# Substitutions at the interface of a nanobody and a phage tail assembly protein

The target is a phage tail assembly protein from Roseovarius sp. HI0049, or possibly one domain of it. The site spans helices, where exposed phenylalanines and alanines lie among charged residues, and loops that include the C-terminal tail.

Target sequence: MTKLKLEVPISHGGRTIRAVRIRRIPNRYIPKLCRAAEGDAFGFAEVAVALMTRLPEEVVGEFDAADFKRLALMLDRAIPKKLTTR

Starting nanobody: QVQLQESGGGLVQAGGSLRLSCAASGTTISTIYSGWYRQAPGKERELVASIVTSRLTVYADSVKGRFTISRDNAKNTVYLQMNSLKPEDTAVYYCAVADLRSRRGSGGEYYWGQGTQVTVSS

Predicted structure:
């Protein structure tokens, strides 16, 4: 389990988020990932980062661009295995 | 500046095959979303196939088992192998790329090729 310190802390629900945990995306969310991937590619990235960090999508929307980029770089490792829709 | 050069379209008889290529410059194809879309006259543009991440490849139901998306990172090129072509595959095919590490409005945007016509005759 990896922890990533945000360069720019964010506020959500009266709380300050300064770091996030990086976790593998559970297999049960594979259908959600596939549906997101069929739509807007940037929407997929928001969904995937939210699942990887266990945070709401609206919180992920608040990340600084540099912090989002660092998180997005980790997505390949968070997805459980090579997937092809069939 | 990101540029996409598509090639490989043309006229083919039903049951035939074509391979589309999309050579990219100004970006590194191995680290970003890439995909093929198509638009037939009077229809909305639809996703055909995409490499979303190195671990996730998506196909439209209408092309599963017949089309294969792939990429050659050394040539910075994405391909669409189209087998068992049907007249309903007739469309303009577009290559698209996007850097998913950027957000829309923060440097994140789709880049599109000019399109290549695929016509499948019966």
């Amino acid at each position: 389990m990896t922890k990533l310190k945000l360069e720019v802390p964010i506020s959500h629900g009266g709380r300050t988020i300064r770091a996030v945990r990086i976790r593998r995306i559970p297999n049960r969310y594979i259908p959600k990932l596939c549906r997101a991937a069929e739509g807007d590619a940037f929407g997929f990235a928001e969904v995937a980062v939210a699942l990887m960090t266990r945070l709401p999508e609206e919180v992920v929307g608040e990340f600084d661009a540099a912090d989002f980029k660092r998180l997005a770089l980790m997505l390949d490792r968070a997805i459980p295995k090579k997937l092809t829709t069939r | 500046q990101v540029q996409l050069q598509e090639s490989g379209g043309g006229l083919v008889q039903a049951g035939g095959s074509l391979r589309l290529s999309c050579a990219a410059s100004g970006t590194t194809i191995s680290t970003i979303y890439s995909g093929w879309y198509r638009q037939a006259p009077g229809k909305e543009r639809e996703l055909v196939a995409s490499i979303v991440t190195s671990r996730l490849t998506v196909y439209a139901d209408s092309v599963k088992g017949r089309f294969t998306i792939s990429r050659d990172n050394a040539k910075n090129t994405v391909y669409l192998q189209m087998n068992s072509l049907k007249p309903e595959d007739t469309a303009v095919y577009y290559c698209a790329v996007a850097d998913l590490r950027s957000r829309r409005g923060s440097g994140g945007e789709y880049y599109w090729g000019q399109g290549t016509q695929v016509t499948v005759s019966s």

Every structure and outcome described here comes from computational prediction, not measurement. Residues are numbered sequentially along each chain, without an antibody numbering scheme.

Initially, the binder's CDR2 loop lies against target F44, D76 and the tail, while CDR3 covers target A41 and F42 and reaches F68. Each design is made from, and compared with, the best one so far, called the parent.

## 1. Positions 53 and 110

The first design changes T to V at position 53 in CDR2 and Y to F at position 110 in CDR3. The threonine touches target F44 and I79 and hydrogen-bonds to D76; the tyrosine bonds to target D40 and the A41 backbone. Predicted affinity falls sharply, and no reliable complex emerges. Each substitution removes a hydroxyl, suggesting that hydrogen bonding matters at one or both positions.

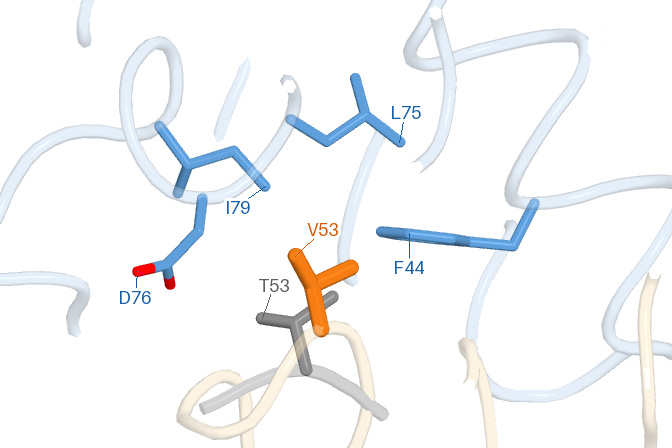
T to V at position 53 near target F44, D76 and I79, with the old side chain gray, the new one orange and target residues blue. Throughout, dashed lines are the polar contacts of just the one model drawn; some don't hold up in repeat predictions, and the text doesn't count them.

## 2. Position 53

Changing T to S at position 53 removes a methyl group from the residue resting on target F44 and I79. Predicted affinity is essentially unchanged, and the parent stays. Serine loses that packing but still bonds to target D76, so the hydroxyl appears more important than the methyl.

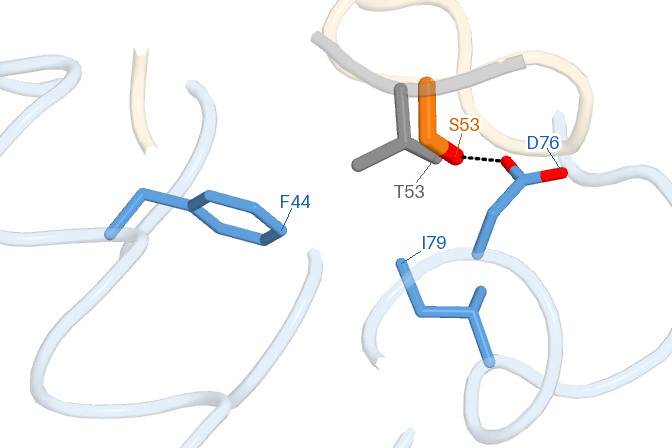
T to S at position 53, with target F44, D76 and I79.

## 3. Positions 33 and 101

This design combines Y to W at position 33, a CDR1 residue touching target A41, with R to Y at position 101, a CDR3 residue lying on target A72 and L73. It is a poorer predicted binder. Tryptophan still meets A41, but tyrosine reaches only A72, and binder T53 loses its bond to target D76. Either new ring could be disturbing the fit.

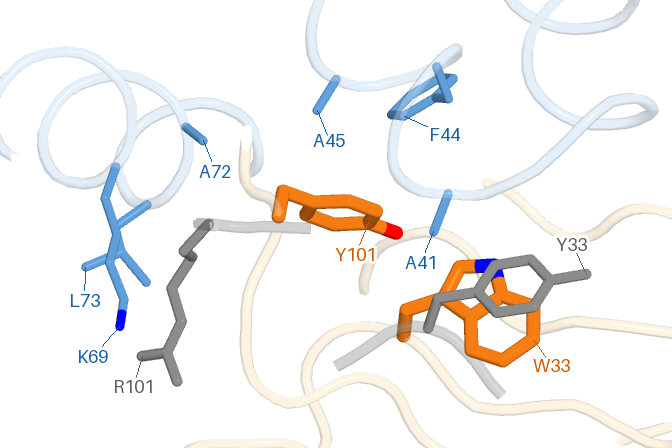
Y to W at position 33 and R to Y at position 101, with target A41, A72 and L73.

## 4. Position 100

In CDR3, L to I at position 100 reshapes a side chain covering target A41, F42 and F44. Predicted affinity rises, and this design becomes the parent. Isoleucine exchanges contact with target F42 for A45, so its branching may suit this hydrophobic patch in the present background.

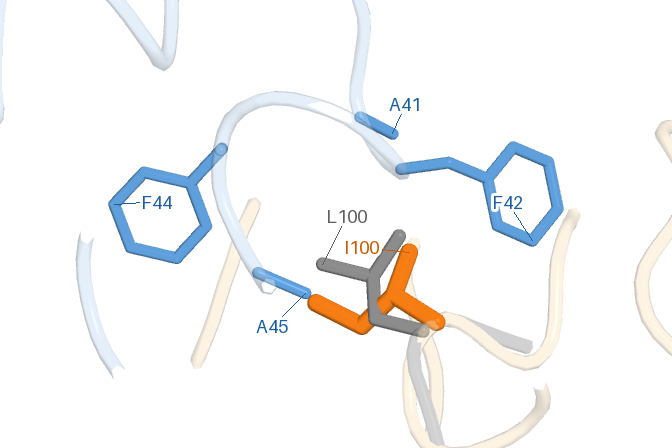
L to I at position 100, with target A41, F42, F44 and A45.

## 5. Position 109

Substituting E to R at position 109 reverses the charge of a CDR3 residue that only grazes target F42. The design is level with the parent by the score and is not kept. Arginine remains just as peripheral, which probably explains the indifference to charge.

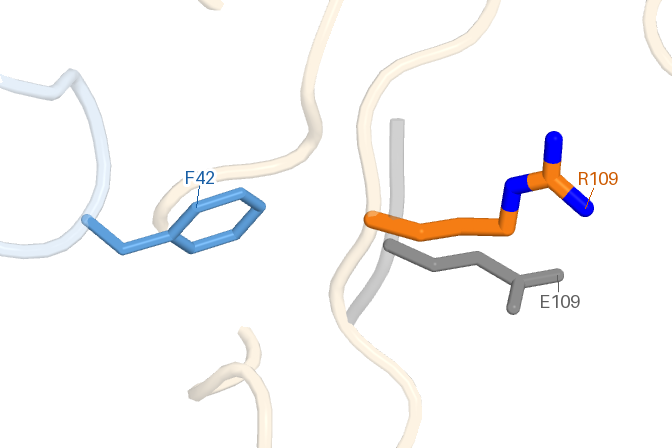
E to R at position 109 beside target F42.

## 6. Position 104

The substitution R to N at position 104 replaces a CDR3 arginine that forms a salt bridge with target D40 and leans on F42. The design underperforms in silico. Asparagine makes no lasting target contact, presumably because it lacks both the reach and the positive charge.

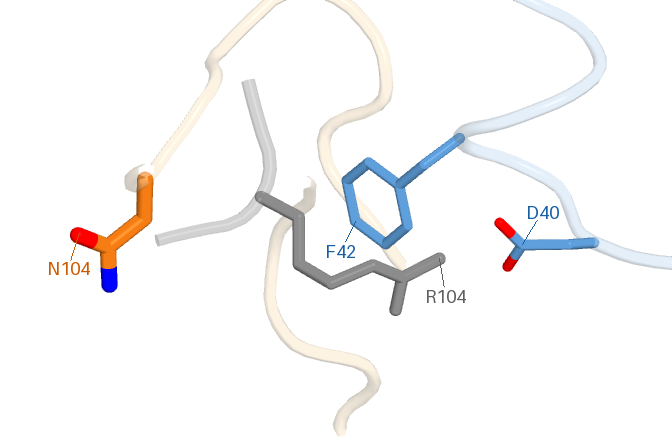
R to N at position 104, with target D40 and F42.

## 7. Positions 55 and 100

Here R to L at position 55 accompanies I to S at position 100. The CDR2 arginine hydrogen-bonds to the backbone of target D76 and I79, and the isoleucine covers target A41, F44 and A45. The design is expected to be a far weaker binder and cannot be placed with confidence. Lost hydrogen-bond donors, lost hydrophobic surface or both may be responsible.

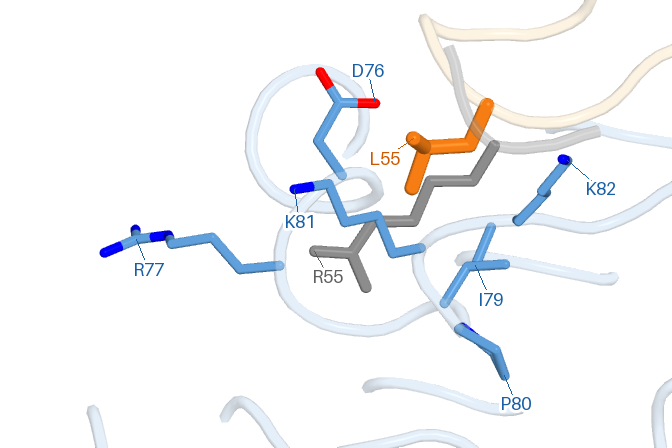
R to L at position 55, with target D76, I79 and K81.

## 8. Position 57

The change T to L at position 57 affects a CDR2 residue whose backbone pairs with that of target L83 and T85. Predicted affinity holds steady, and the parent is retained. Leucine keeps the bond to T85 but not to L83. A contact made through the main chain plausibly tolerates different side chains.

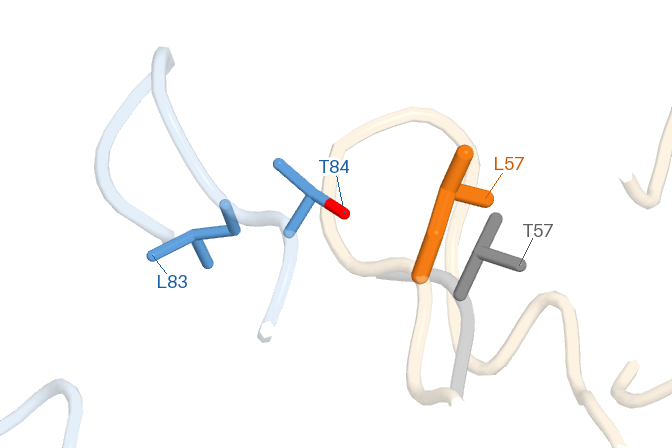
T to L at position 57, with target L83 and T84.

## 9. Position 59

At the end of CDR2, Y to Q at position 59 replaces a residue that rests on target T84 and bonds through its backbone to T85. The design performs about equally in silico and is set aside. Glutamine merely brushes target T85 and R86, suggesting that the ring contributes little.

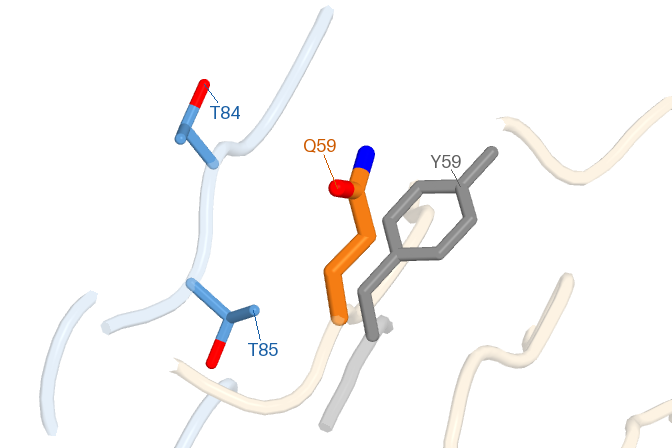
Y to Q at position 59, with target T84 and T85.

## 10. Positions 57 and 105

This design pairs T to L at position 57 with G to S at position 105. The threonine makes backbone bonds to target L83 and T85, whereas the CDR3 glycine has no persistent target contact. The result is a better predicted binder, and both substitutions are carried forward.

Leucine keeps the backbone pairing, and serine stays off the target. Because leucine alone is neutral in the same parent, serine seems to matter, independently or in combination. The contacts do not explain the gain, although replacing glycine may stiffen the loop.

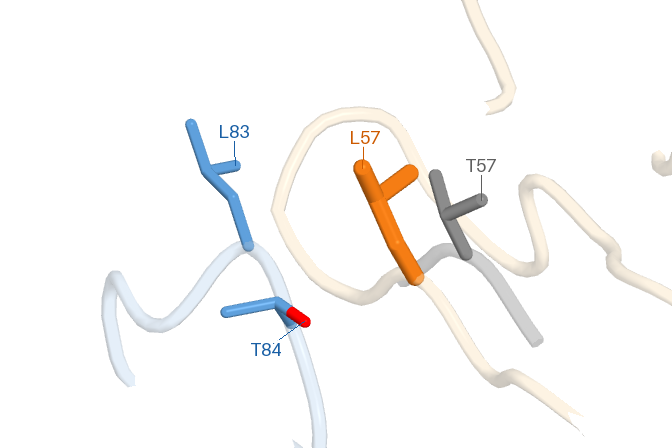
T to L at position 57 beside target L83 and T84.

## 11. Positions 59 and 103

The substitutions are Y to W at position 59, which touches target T84 and R86, and R to F at position 103. This CDR3 arginine lies against target E46 and F68 and bonds to the backbone of V60, G61 and F63. The design is far inferior by the score. Tryptophan meets target T85 and R86, while phenylalanine packs in the arginine's place without its hydrogen bonds. Their loss is the likelier cause, though tryptophan is not tested alone.

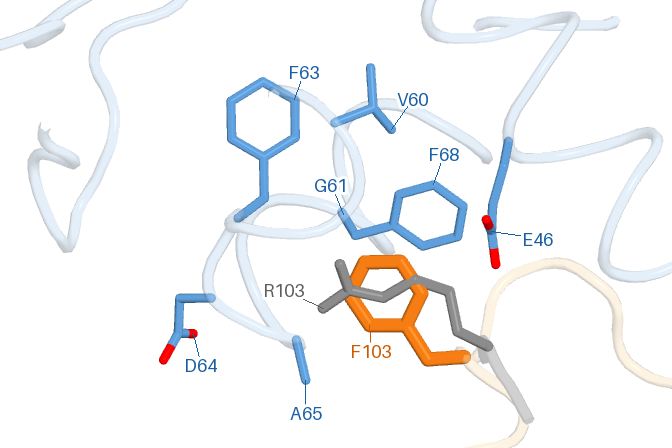
R to F at position 103, with target E46, V60, G61, F63 and F68.

## 12. Positions 55 and 100

Next, R to K at position 55 joins the reversion I to L at position 100. The arginine bonds to the backbone of target D76 and I79, and the isoleucine touches target A41, F44 and A45. The design outperforms the parent in silico and replaces it.

Lysine preserves those bonds and lies along target D76, I79 and K82, while leucine adds target F42 without giving up A45. Either may improve the packing. Given design 4, leucine cannot be assumed generally preferable to isoleucine.

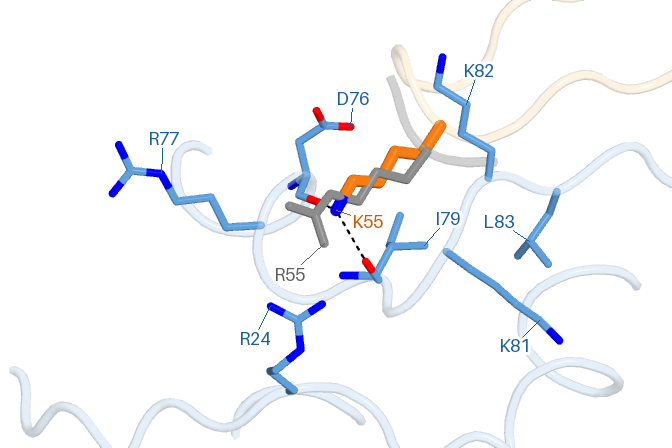
R to K at position 55, with target D76, I79, K82 and L83.

## 13. Positions 54 and 56

Within CDR2, S to V at position 54 replaces a hydrogen-bond partner of target D76, and L to W at position 56 enlarges a residue set among target A37, F44 and L83. Predicted affinity falls steeply, with no dependable binding arrangement. The missing hydroxyl, crowding by tryptophan or both could account for this.

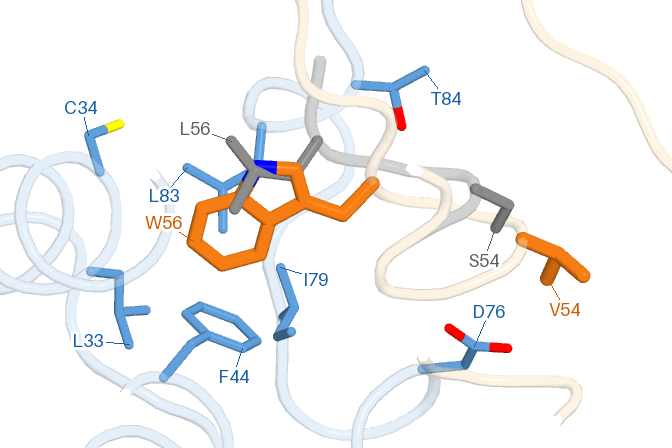
S to V at position 54 and L to W at position 56, with target F44, D76 and L83.

## 14. Positions 33 and 99

This design makes Y to I at position 33, which touches target A41, and D to N at position 99, a CDR3 residue skimming target F42. It is a much poorer predicted binder. Isoleucine retains A41 and asparagine grazes target K69, but the nanobody shifts, and CDR2 loses some packing on target A37 and F44. One or both original residues may help position the loops.

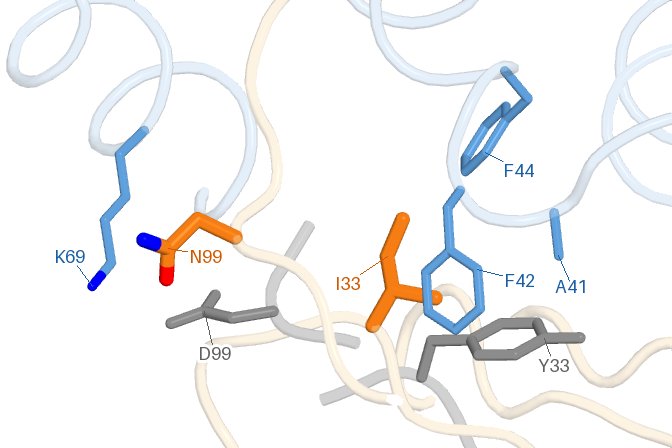
Y to I at position 33 and D to N at position 99, with target A41, F42 and K69.

## 15. Positions 100 and 108

In CDR3, L to R at position 100 is combined with G to N at position 108. The leucine covers target A41, F42, F44 and A45, while the glycine scarcely reaches F42. The design greatly underperforms in silico. Asparagine packs against F42, but the binder shifts, with arginine turning toward target E46 and the backbone of G61 and F63. These new bonds probably fail to compensate for leaving the hydrophobic patch, although asparagine may also contribute.

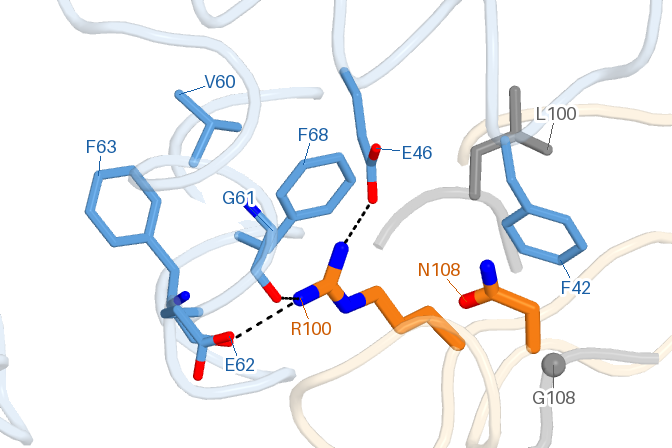
L to R at position 100 and G to N at position 108 near target F42, E46 and F68, with the old binder overlaid on the new pose.

## 16. Positions 58 and 101

Here V to Y at position 58 comes with R to K at position 101. The CDR2 valine contacts target A37, E38 and T85; the arginine contacts target K69, A72 and L73. A much weaker binder is expected. Both new residues make only glancing contact, and binder R103 loses its bonds to target V60 and G61. Tyrosine may be too bulky, or lysine unable to reproduce arginine's packing.

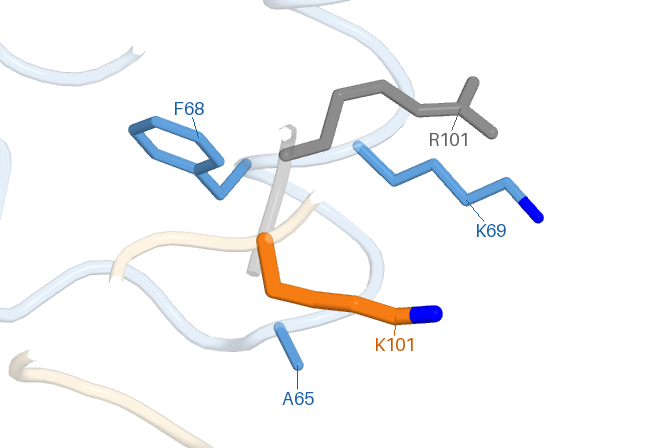
R to K at position 101 near target A65, F68 and K69, with the old binder overlaid on the new pose.

## 17. Positions 59 and 110

The design couples Y to F at position 59, next to target T84, with Y to K at position 110, where the tyrosine covers target A41 and F42 and bonds to D40. Predicted affinity falls a long way. Phenylalanine retains T84, whereas lysine moves to the backbone of target A37 and E38, and binder A98 and L100 lose target F42. Since position 59 tolerates glutamine, the change at 110 is the more probable cause.

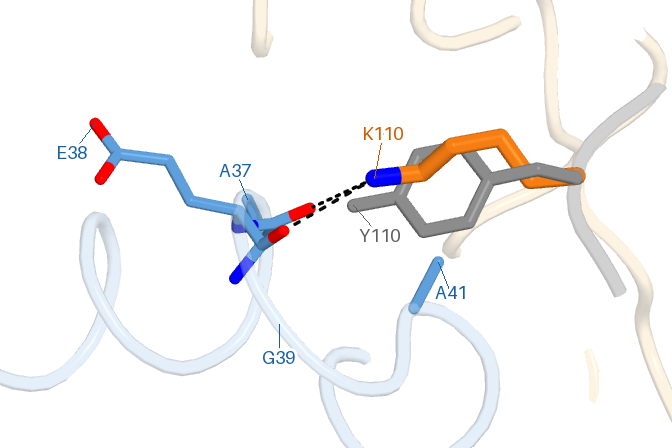
Y to K at position 110 near target A37, E38 and A41, with the old binder overlaid on the new pose.

## 18. Position 101

The substitution R to Y at position 101 now appears alone, replacing the arginine on target K69, A72 and L73. The design is inferior by the score. Tyrosine touches the same residues, so its own contacts offer no explanation. Binder T53 loses target I79 and binder L100 loses target F42, hinting that the rigid ring disturbs packing elsewhere.

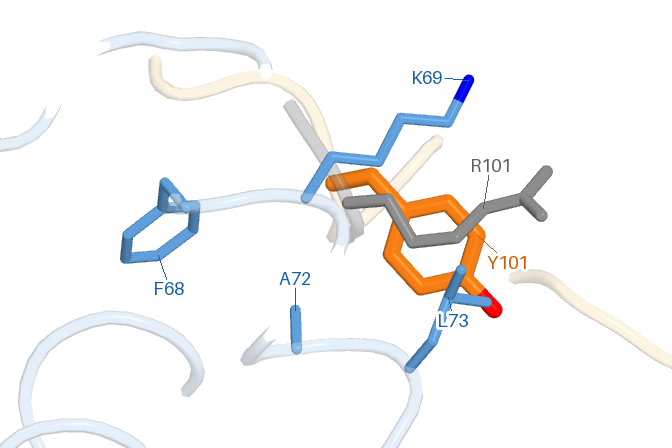
R to Y at position 101, with target K69, A72 and L73.

## 19. Position 56

Changing L to R at position 56 replaces the leucine nestled among target A37, F44 and L83. The design is a far poorer predicted binder, and no trustworthy complex is obtained. These nonpolar surroundings probably cannot accommodate a long, charged side chain.

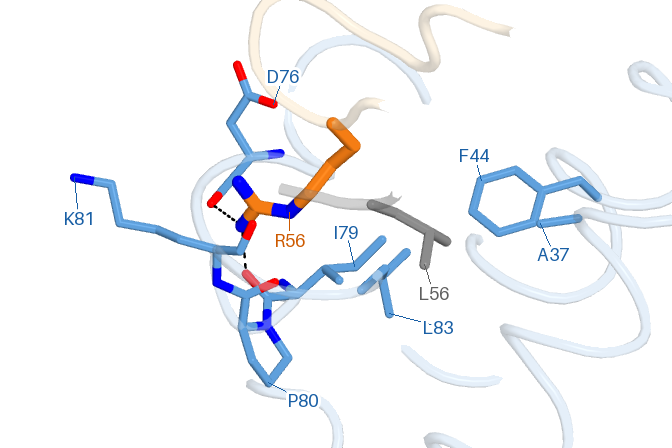
L to R at position 56, with target A37, F44 and L83.

## What the predictions favor

Design 12 is the best overall: QVQLQESGGGLVQAGGSLRLSCAASGTTISTIYSGWYRQAPGKERELVASIVTSKLLVYADSVKGRFTISRDNAKNTVYLQMNSLKPEDTAVYYCAVADLRSRRSSGGEYYWGQGTQVTVSS

It differs from the start by R to K at position 55, T to L at position 57 and G to S at position 105. It is a far better predicted binder than the starting nanobody, although its interface is modelled with only moderate confidence.

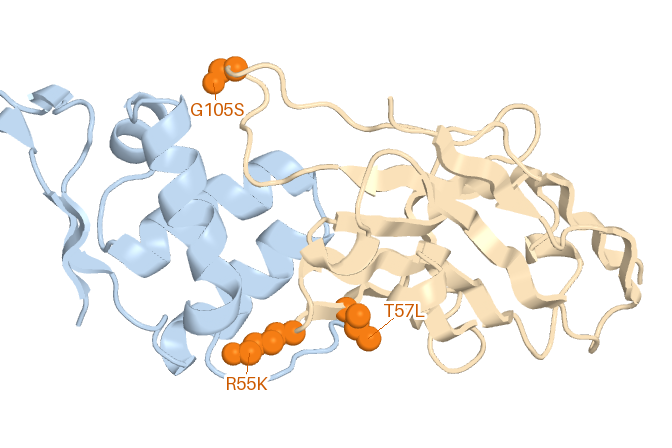
The final complex, with the target pale blue, the binder pale orange and side chains that differ from the start as orange spheres.

The predictions favor medium-sized aliphatic side chains over the hydrophobic patch around target F44: leucine at binder position 56, and leucine or isoleucine at 100. Beside this patch, they favor hydrogen-bond donors in CDR2, with small hydroxyl residues at 53 and probably 54 facing target D76, and lysine or arginine at 55 reaching the target backbone. The binder's main chain at 55 and 57 pairs with the target's tail.

In CDR3, arginine is preferred at 101 for packing and at 104 for its salt bridge with target D40. Binder R103 and Y110 also appear worth keeping, as less certainly do Y33, V58 and D99, though that evidence comes only from paired substitutions. Binder positions 57, 59 and 109 allow some variation, and serine at 105 is favored alongside leucine at 57. The predictions argue against placing charged, polar or oversized residues on the hydrophobic patch, and against stripping hydrogen-bond donors from around its edge.